# A helical minibinder against TusD

A phenylalanine on one helix of TusD, a subunit of a sulfur transfer complex from Pasteurellaceae, marks the site examined here. Around it lie leucines, a valine and a threonine, with a tyrosine and several arginines nearby. A 64-residue minibinder addressed this surface with two helices. All structures and binding effects described here were computed, and none was measured.

Target sequence: MRYVLQVTQPLYGGQGSALALQLAQTLLKCGHQLDQVFFYREGVYHGNAYTYPASDEPNLLLQWQAFARQYQVRLNLCVAAAQRRGVVSAQSAVDGMQDNLAAGFEIAGLGEFTRAVLDADRLISI

Starting binder: SAEEILETIETIEEMVRDLFREMKTASKKEKVEIQEDINSLENALKALYKRYEKERRREARRAQ

Predicted structure:
Amino acid sequence: MRYVLQVTQPLYGGQGSALALQLAQTLLKCGHQLDQVFFYREGVYHGNAYTYPASDEPNLLLQWQAFARQYQVRLNLCVAAAQRRGVVSAQSAVDGMQDNLAAGFEIAGLGEFTRAVLDADRLISI
Amino acid sequence: SAEEILETIETIEEMVRDLFREMKTASKKEKVEIQEDINSLENALKALYKRYEKERRREARRAQ
Repeated sequence: MRYVLQVTQPLYGGQGSALALQLAQTLLKCGHQLDQVFFYREGVYHGNAYTYPASDEPNLLLQWQAFARQYQVRLNLCVAAAQRRGVVSAQSAVDGMQDNLAAGFEIAGLGEFTRAVLDADRLISI
Repeated sequence: SAEEILETIETIEEMVRDLFREMKTASKKEKVEIQEDINSLENALKALYKRYEKERRREARRAQ
């Protein structure tokens, strides 16, 4: 089956990111397709290059980046949600903002997301 | 299945509600951008509702 995964929970502060990554890995290992991971609301913090784990936390940013490289999966941040939360690329930055987008992540609009959802068999939101 | 399409519809509808809430406190520039996002989501909902009804009818015929 072809999936789109939406992640609304932040990188740290709960179990949502780790569960989403585990689900994404499991879908691909089971032979399903994953069109993209779409980060929405607080999920856009996944793409902030200036994040650093606490000493007792795994480096989930590195794990997401490794996942995207290994499986060639797009990690898309909602442009509006990212801008409101201070995560921008050079292309999505507005007045005075500096590019802080983590490697492996892209800024994307809701138009691209909706097309992916319409082309997929299922949307899962975490 | 029709249930899976309905779950997708519900997720997209929640996103539309989020954007309407954000519209209330948005600047003039932000309102234009939010409206474009709402339009994209509503267009997807139109297509999803058509798919949902088609799948629901198909499932009902198979149950007869």

## The first helix and the aromatic patch

The substitution E14L replaced the binder's Glu14, which formed a salt bridge with the target's Arg41. There was reason to expect that it made binding neither stronger nor weaker, and the starting design remained the best so far. Leu14 found no steady partner, suggesting that the bridge had been worth little, as is common for ion pairs exposed to water.

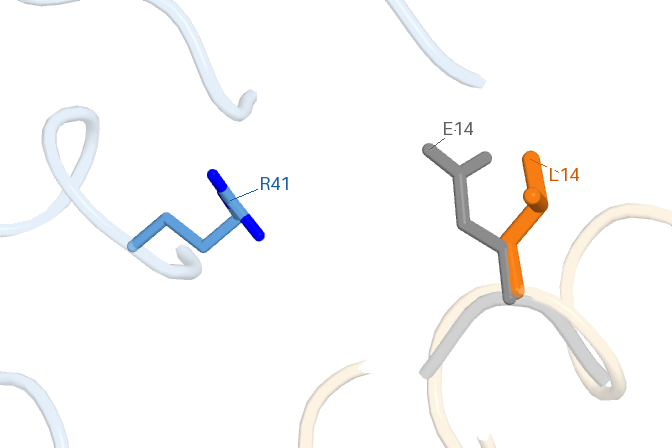
E14L beside the target's Arg41, with the old side chain gray, the new one orange and target residues blue. In every panel, a dashed line is a polar contact in that particular model; some don't hold up in repeat predictions, and the text doesn't count them.

I12A shortened the binder's Ile12, which rested against the target's Phe113. Next to the best design so far, this mutant was predicted to bind worse. Ala12 made no lasting contact, probably because a methyl group could not reach the nonpolar surface that isoleucine had covered.

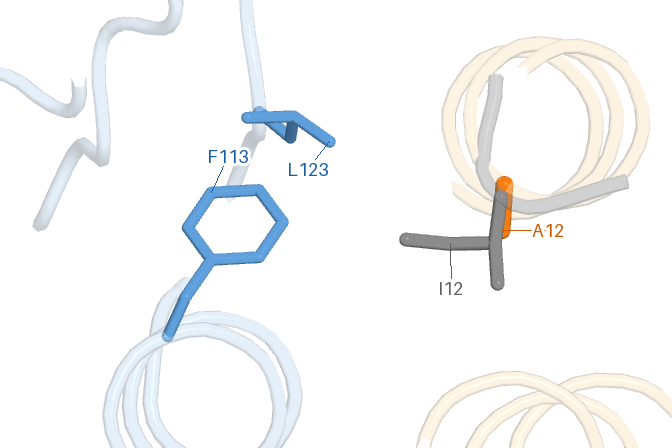
I12A with the target's Phe113 and Leu123.

I12V/D18F/L48Y altered Ile12 again, along with Asp18, paired with the target's Arg41, and Leu48, which lay against the target's Leu118. Following these substitutions, the modelled complex was much less stable. The binder could not be placed reliably, so no new contacts could be read. Two aliphatic contacts and an ion pair had changed at once, and their effects could not be separated.

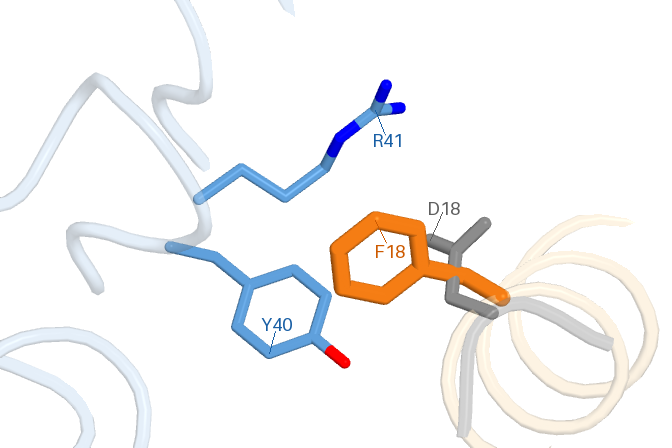
D18F with the target's Tyr40 and Arg41.

M15H/E33R/L48R changed the binder's Met15, nestled against the target's Tyr40 and Phe113, together with Glu33, which had no steady partner, and Leu48 at the target's Leu118. Carrying these, the mutant was predicted to be a far weaker binder. Its position on the target was uncertain. Polar groups had replaced two hydrophobic contacts, and the cost of stripping water from either could have contributed.

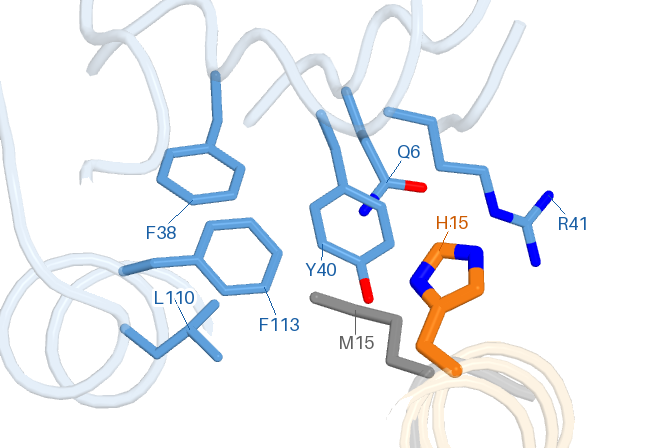
M15H overlaid on the earlier design's pose, near the target's Tyr40, Leu110 and Phe113.

## The nonpolar surface between the helices

In L19Y/S40D/L48E, the binder's Leu19 had grazed the target's Tyr40 and Leu110, Ser40 had brushed Thr114, and Leu48 had covered Leu118. As a result of these substitutions, predicted affinity decreased sharply. No dependable arrangement emerged. A carboxylate facing the target's Leu118 was a plausible cause, though it was not tested alone.

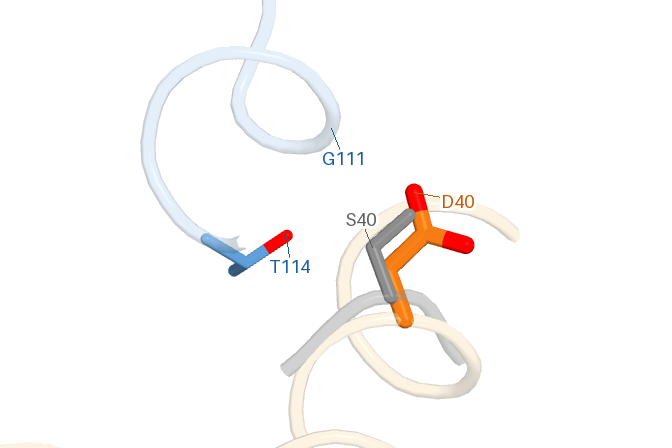
S40D overlaid on the earlier design's pose, beside the target's Gly111 and Thr114.

I12K put lysine in place of the isoleucine touching the target's Phe113. Introduced into the best design so far, it produced a large loss in predicted binding. The mutant had no well-defined binding mode. Alanine had simply withdrawn a contact, whereas lysine probably also brought an unpaired charge into nonpolar surroundings.

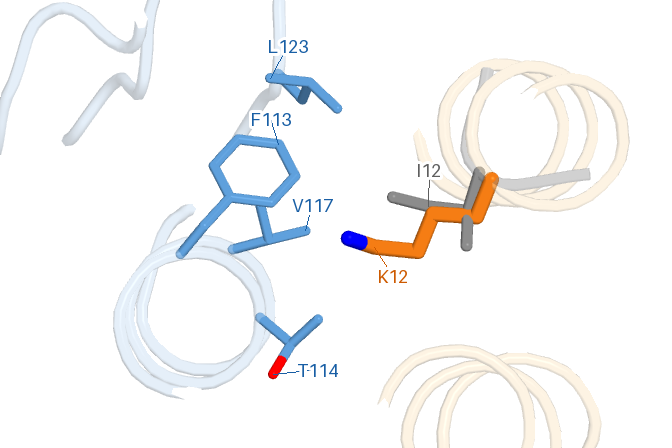
I12K overlaid on the earlier design's pose, among the target's Phe113, Thr114, Val117 and Leu123.

L48A trimmed the binder's Leu48, the partner of the target's Leu118. There was reason to expect that this made binding much weaker. Ala48 no longer held a contact with the target. This single substitution pointed to the leucine pair as an anchor, and suggested that losing Leu48 could have accounted for much of the decline in the triple mutants that replaced it.

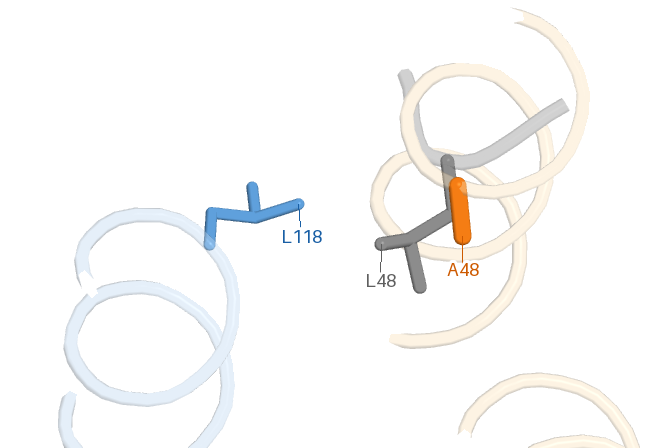
L48A opposite the target's Leu118.

E14W/K29I/L41S replaced the binder's Glu14, bridged to the target's Arg41; Lys29, without a steady contact; and Leu41, which leaned on the target's Thr114. Next to the best design so far, this mutant was predicted to bind about equally well, and it was not kept. Trp14 lay against the target's Thr8, Tyr40 and Arg41, Ile29 remained unengaged, and Ser41 only skimmed Leu110 and Thr114. Either the indole offset the lost leucine or neither position mattered greatly.

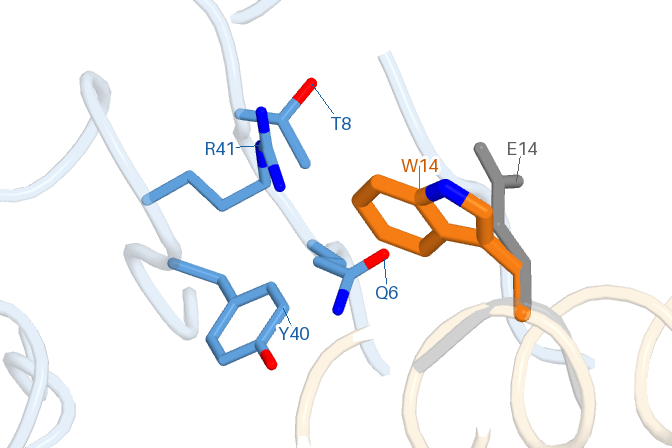
E14W with the target's Gln6, Thr8, Tyr40 and Arg41.

M15K exchanged the methionine that met the target's Tyr40 and Phe113. Following this substitution, the modelled complex was far less stable. The binder could no longer be located with confidence. Lysine and methionine are both long and flexible, so the likely difficulty was burying a charge, which the earlier result with polar histidine also fitted.

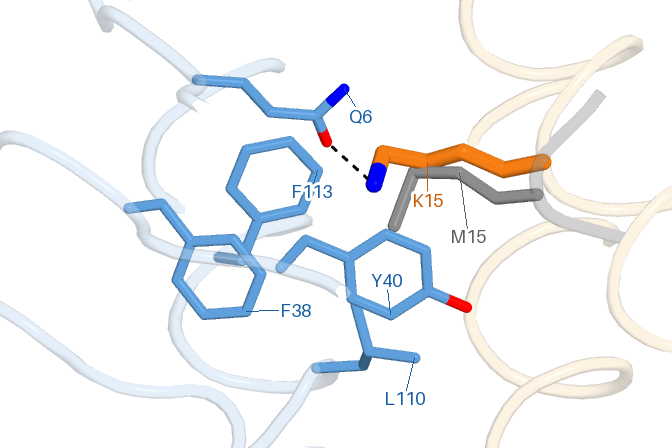
M15K near the target's Tyr40, Leu110 and Phe113.

## The second helix and the Leu118 edge

R51Y replaced the binder's Arg51, which lay along the target's Leu118 and hydrogen-bonded to its backbone. Carrying tyrosine, the mutant was predicted to be a much weaker binder. Tyr51 made only glancing contact with Leu118, and the hydrogen bond was gone. The rigid ring apparently could not match arginine's combination of a flexible stem and a far-reaching donor.

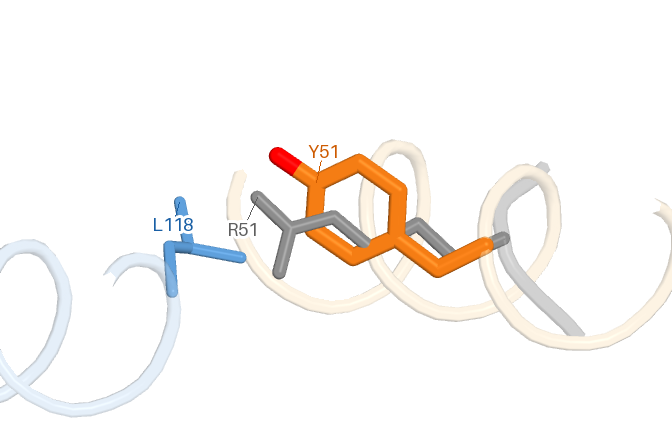
R51Y beside the target's Leu118.

M15I/L41D/A44M changed the binder's Met15 at the target's Tyr40 and Phe113, Leu41 at Thr114, and Ala44 at Thr114 and Leu118. As a result, predicted affinity fell steeply. No trustworthy complex was obtained. Charge at position 41 or crowding at position 44 might have been responsible, but this mutant could not assign the loss.

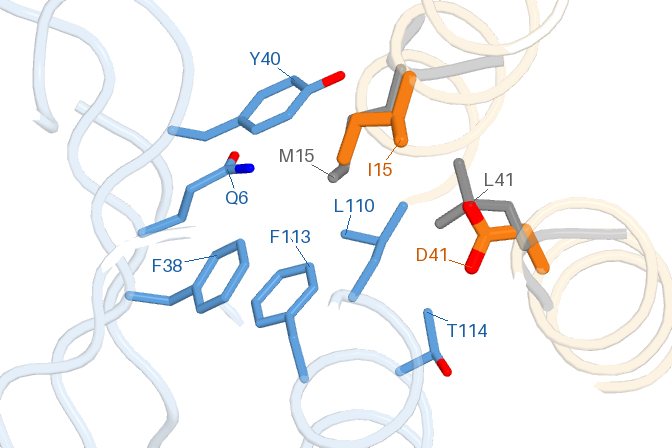
M15I and L41D near the target's Tyr40, Leu110, Phe113 and Thr114.

T8N/E14R/A44L altered the binder's Thr8, resting on the target's Leu123, as well as Glu14 at Arg41 and Ala44 at Thr114 and Leu118. Introduced into the best design so far, the set produced a large loss in predicted binding. Asn8 kept the Leu123 contact and bonded to its backbone, Arg14 just reached the target's Ser125, and the binder's Glu22 gained a bridge to Arg41. Leu44 added the target's Val117 to its neighbors, but the binder's Leu48 lost Leu118. The larger residue at 44 may have propped the helix away from its anchor, although it was not tested alone.

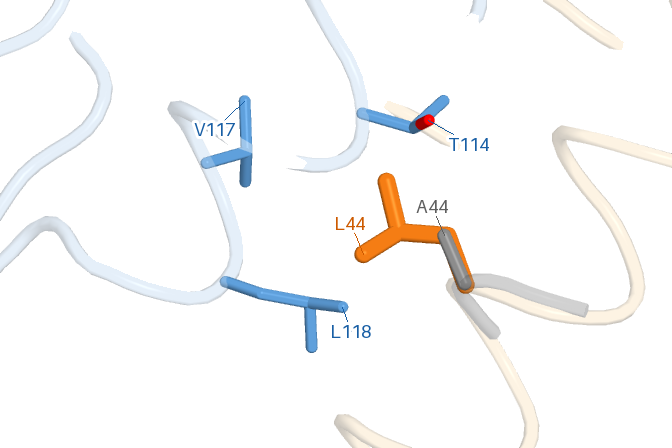
A44L with the target's Thr114, Val117 and Leu118.

## Around Leu110 and Gly111

M15I/S40D/K46L revisited the binder's Met15, at the target's Tyr40 and Phe113, and Ser40, lightly touching Thr114, and changed the unengaged Lys46. There was reason to expect binding to stay about the same, and the starting design was retained. Ile15 kept both aromatic partners and added Leu110, Asp40 brushed Gly111 and Thr114, and Leu46 made no steady contact. The binder's Arg51 stopped lying against the target's Leu118. Since M15I and S40D were tolerated here, their companions in the earlier mutants became the likelier causes of those losses.

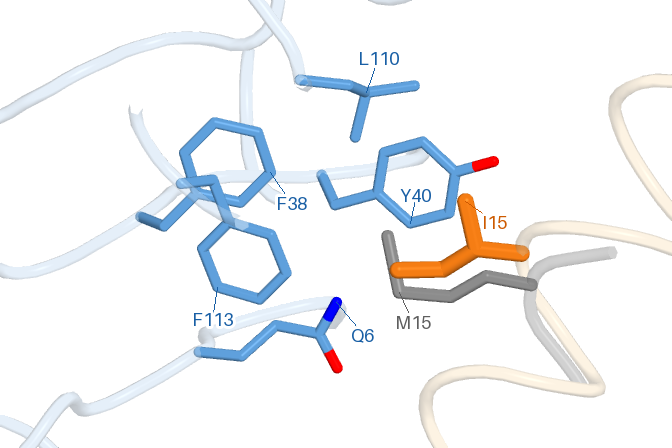
M15I with the target's Tyr40, Leu110 and Phe113.

S40Y enlarged the binder's Ser40, which had scarcely reached the target's Thr114. Next to the best design so far, this mutant was predicted to bind better, and it was carried forward. The new ring settled against the target's Leu110 and Gly111. Glycine leaves the helix backbone exposed, and tyrosine probably covered a flat patch that serine and aspartate were too short to fill.

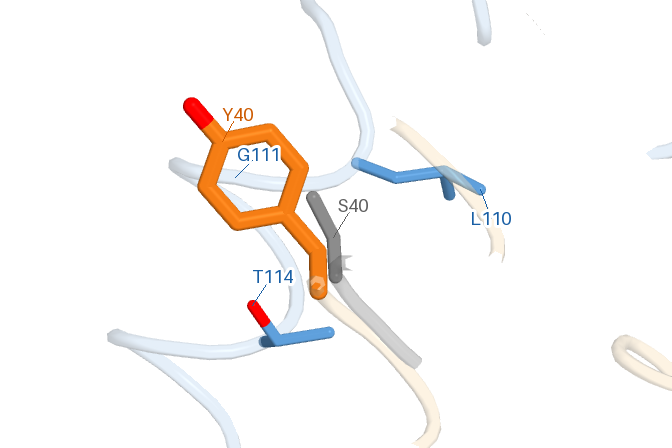
S40Y with the target's Leu110, Gly111 and Thr114.

## The strand at Leu123 and the arginine rim

T8A/E22I/Y49K, made in the S40Y design, replaced the binder's Thr8 at the target's Leu123, Glu22 in its salt bridge with the target's Arg84, and Tyr49, which lacked a steady partner. Following these substitutions, the modelled complex was much less stable. Ala8 still touched Leu123, Ile22 lay against Arg84 without pairing its charge, and Lys49 remained unengaged. The lost bridge may have mattered, but the contacts did not explain so large a decline.

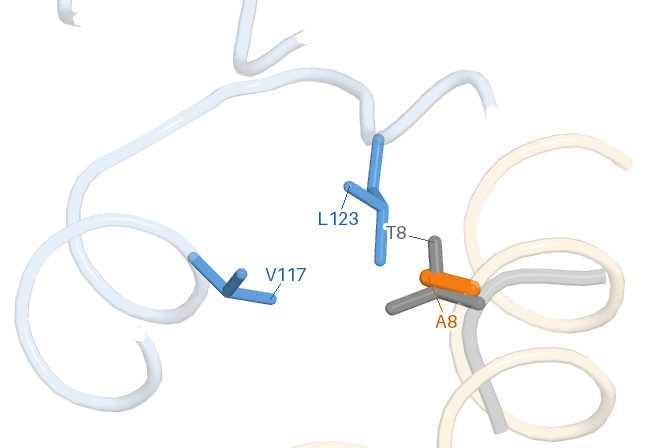
T8A with the target's Val117 and Leu123.

T11I/D18Y/L19E was also made in the S40Y design. There the binder's Thr11 touched the target's Leu123, Asp18 bonded to the target's Tyr40 and paired with Arg41, and Leu19 grazed Leu110. Carrying these substitutions, the mutant was predicted to be a stronger binder, and it became the best design so far. Ile11 spread over the target's Leu123, Ile124 and Ser125. Tyr18 lay against the target's Tyr40 and Arg41 and hydrogen-bonded to Arg85, while Glu19 bonded to that same Tyr40. The binder's Ile12 moved from Phe113 to Leu123. Wider nonpolar coverage and new hydrogen bonds probably outweighed the lost ion pair, though no substitution could be credited individually.

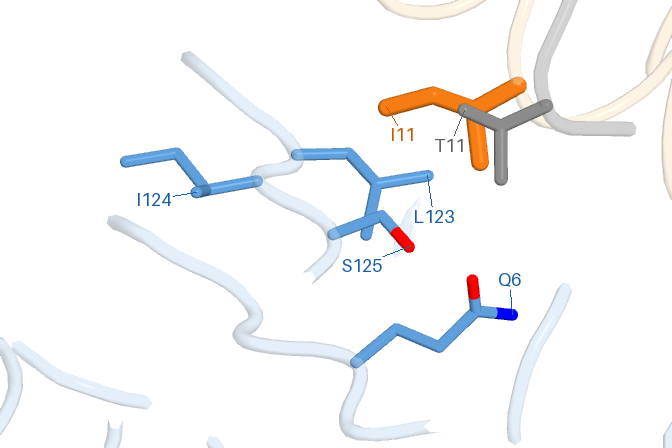
T11I with the target's Gln6, Leu123, Ile124 and Ser125.

## The interface as a whole

The best design overall carried T11I/D18Y/L19E/S40Y and was predicted to bind far better than the starting design, with a confidently modelled interface.

Final binder: SAEEILETIEIIEEMVRYEFREMKTASKKEKVEIQEDINYLENALKALYKRYEKERRREARRAQ

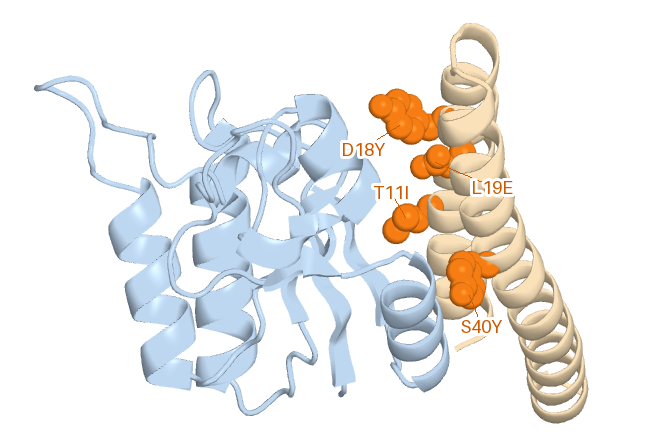
The whole final complex, with the target pale blue, the binder pale orange and the side chains that differ from the start as orange spheres.

The predictions favored a hydrophobic center. The binder needed a sizeable aliphatic residue at position 12, near the target's Phe113 and Leu123, and methionine or isoleucine at 15, against the target's Tyr40 and Phe113. Leu48 and Arg51 secured the target's Leu118, the arginine also bonding to its backbone. Lysine at 12 or 15, alanine at 12 or 48, and tyrosine at 51 were each disfavored. Bulk at 44 appeared only in mutants predicted to bind much worse, making alanine the safer choice.

Around this center, the predictions favored tyrosine at binder position 40, over the target's Leu110 and Gly111, and, as a set, isoleucine at 11 along the strand with tyrosine at 18 and glutamate at 19 beside the target's Tyr40. Salt bridges to the target's Arg41 appeared dispensable. Overall, the favored binder covered more of the rim while keeping its nonpolar center filled and free of charge.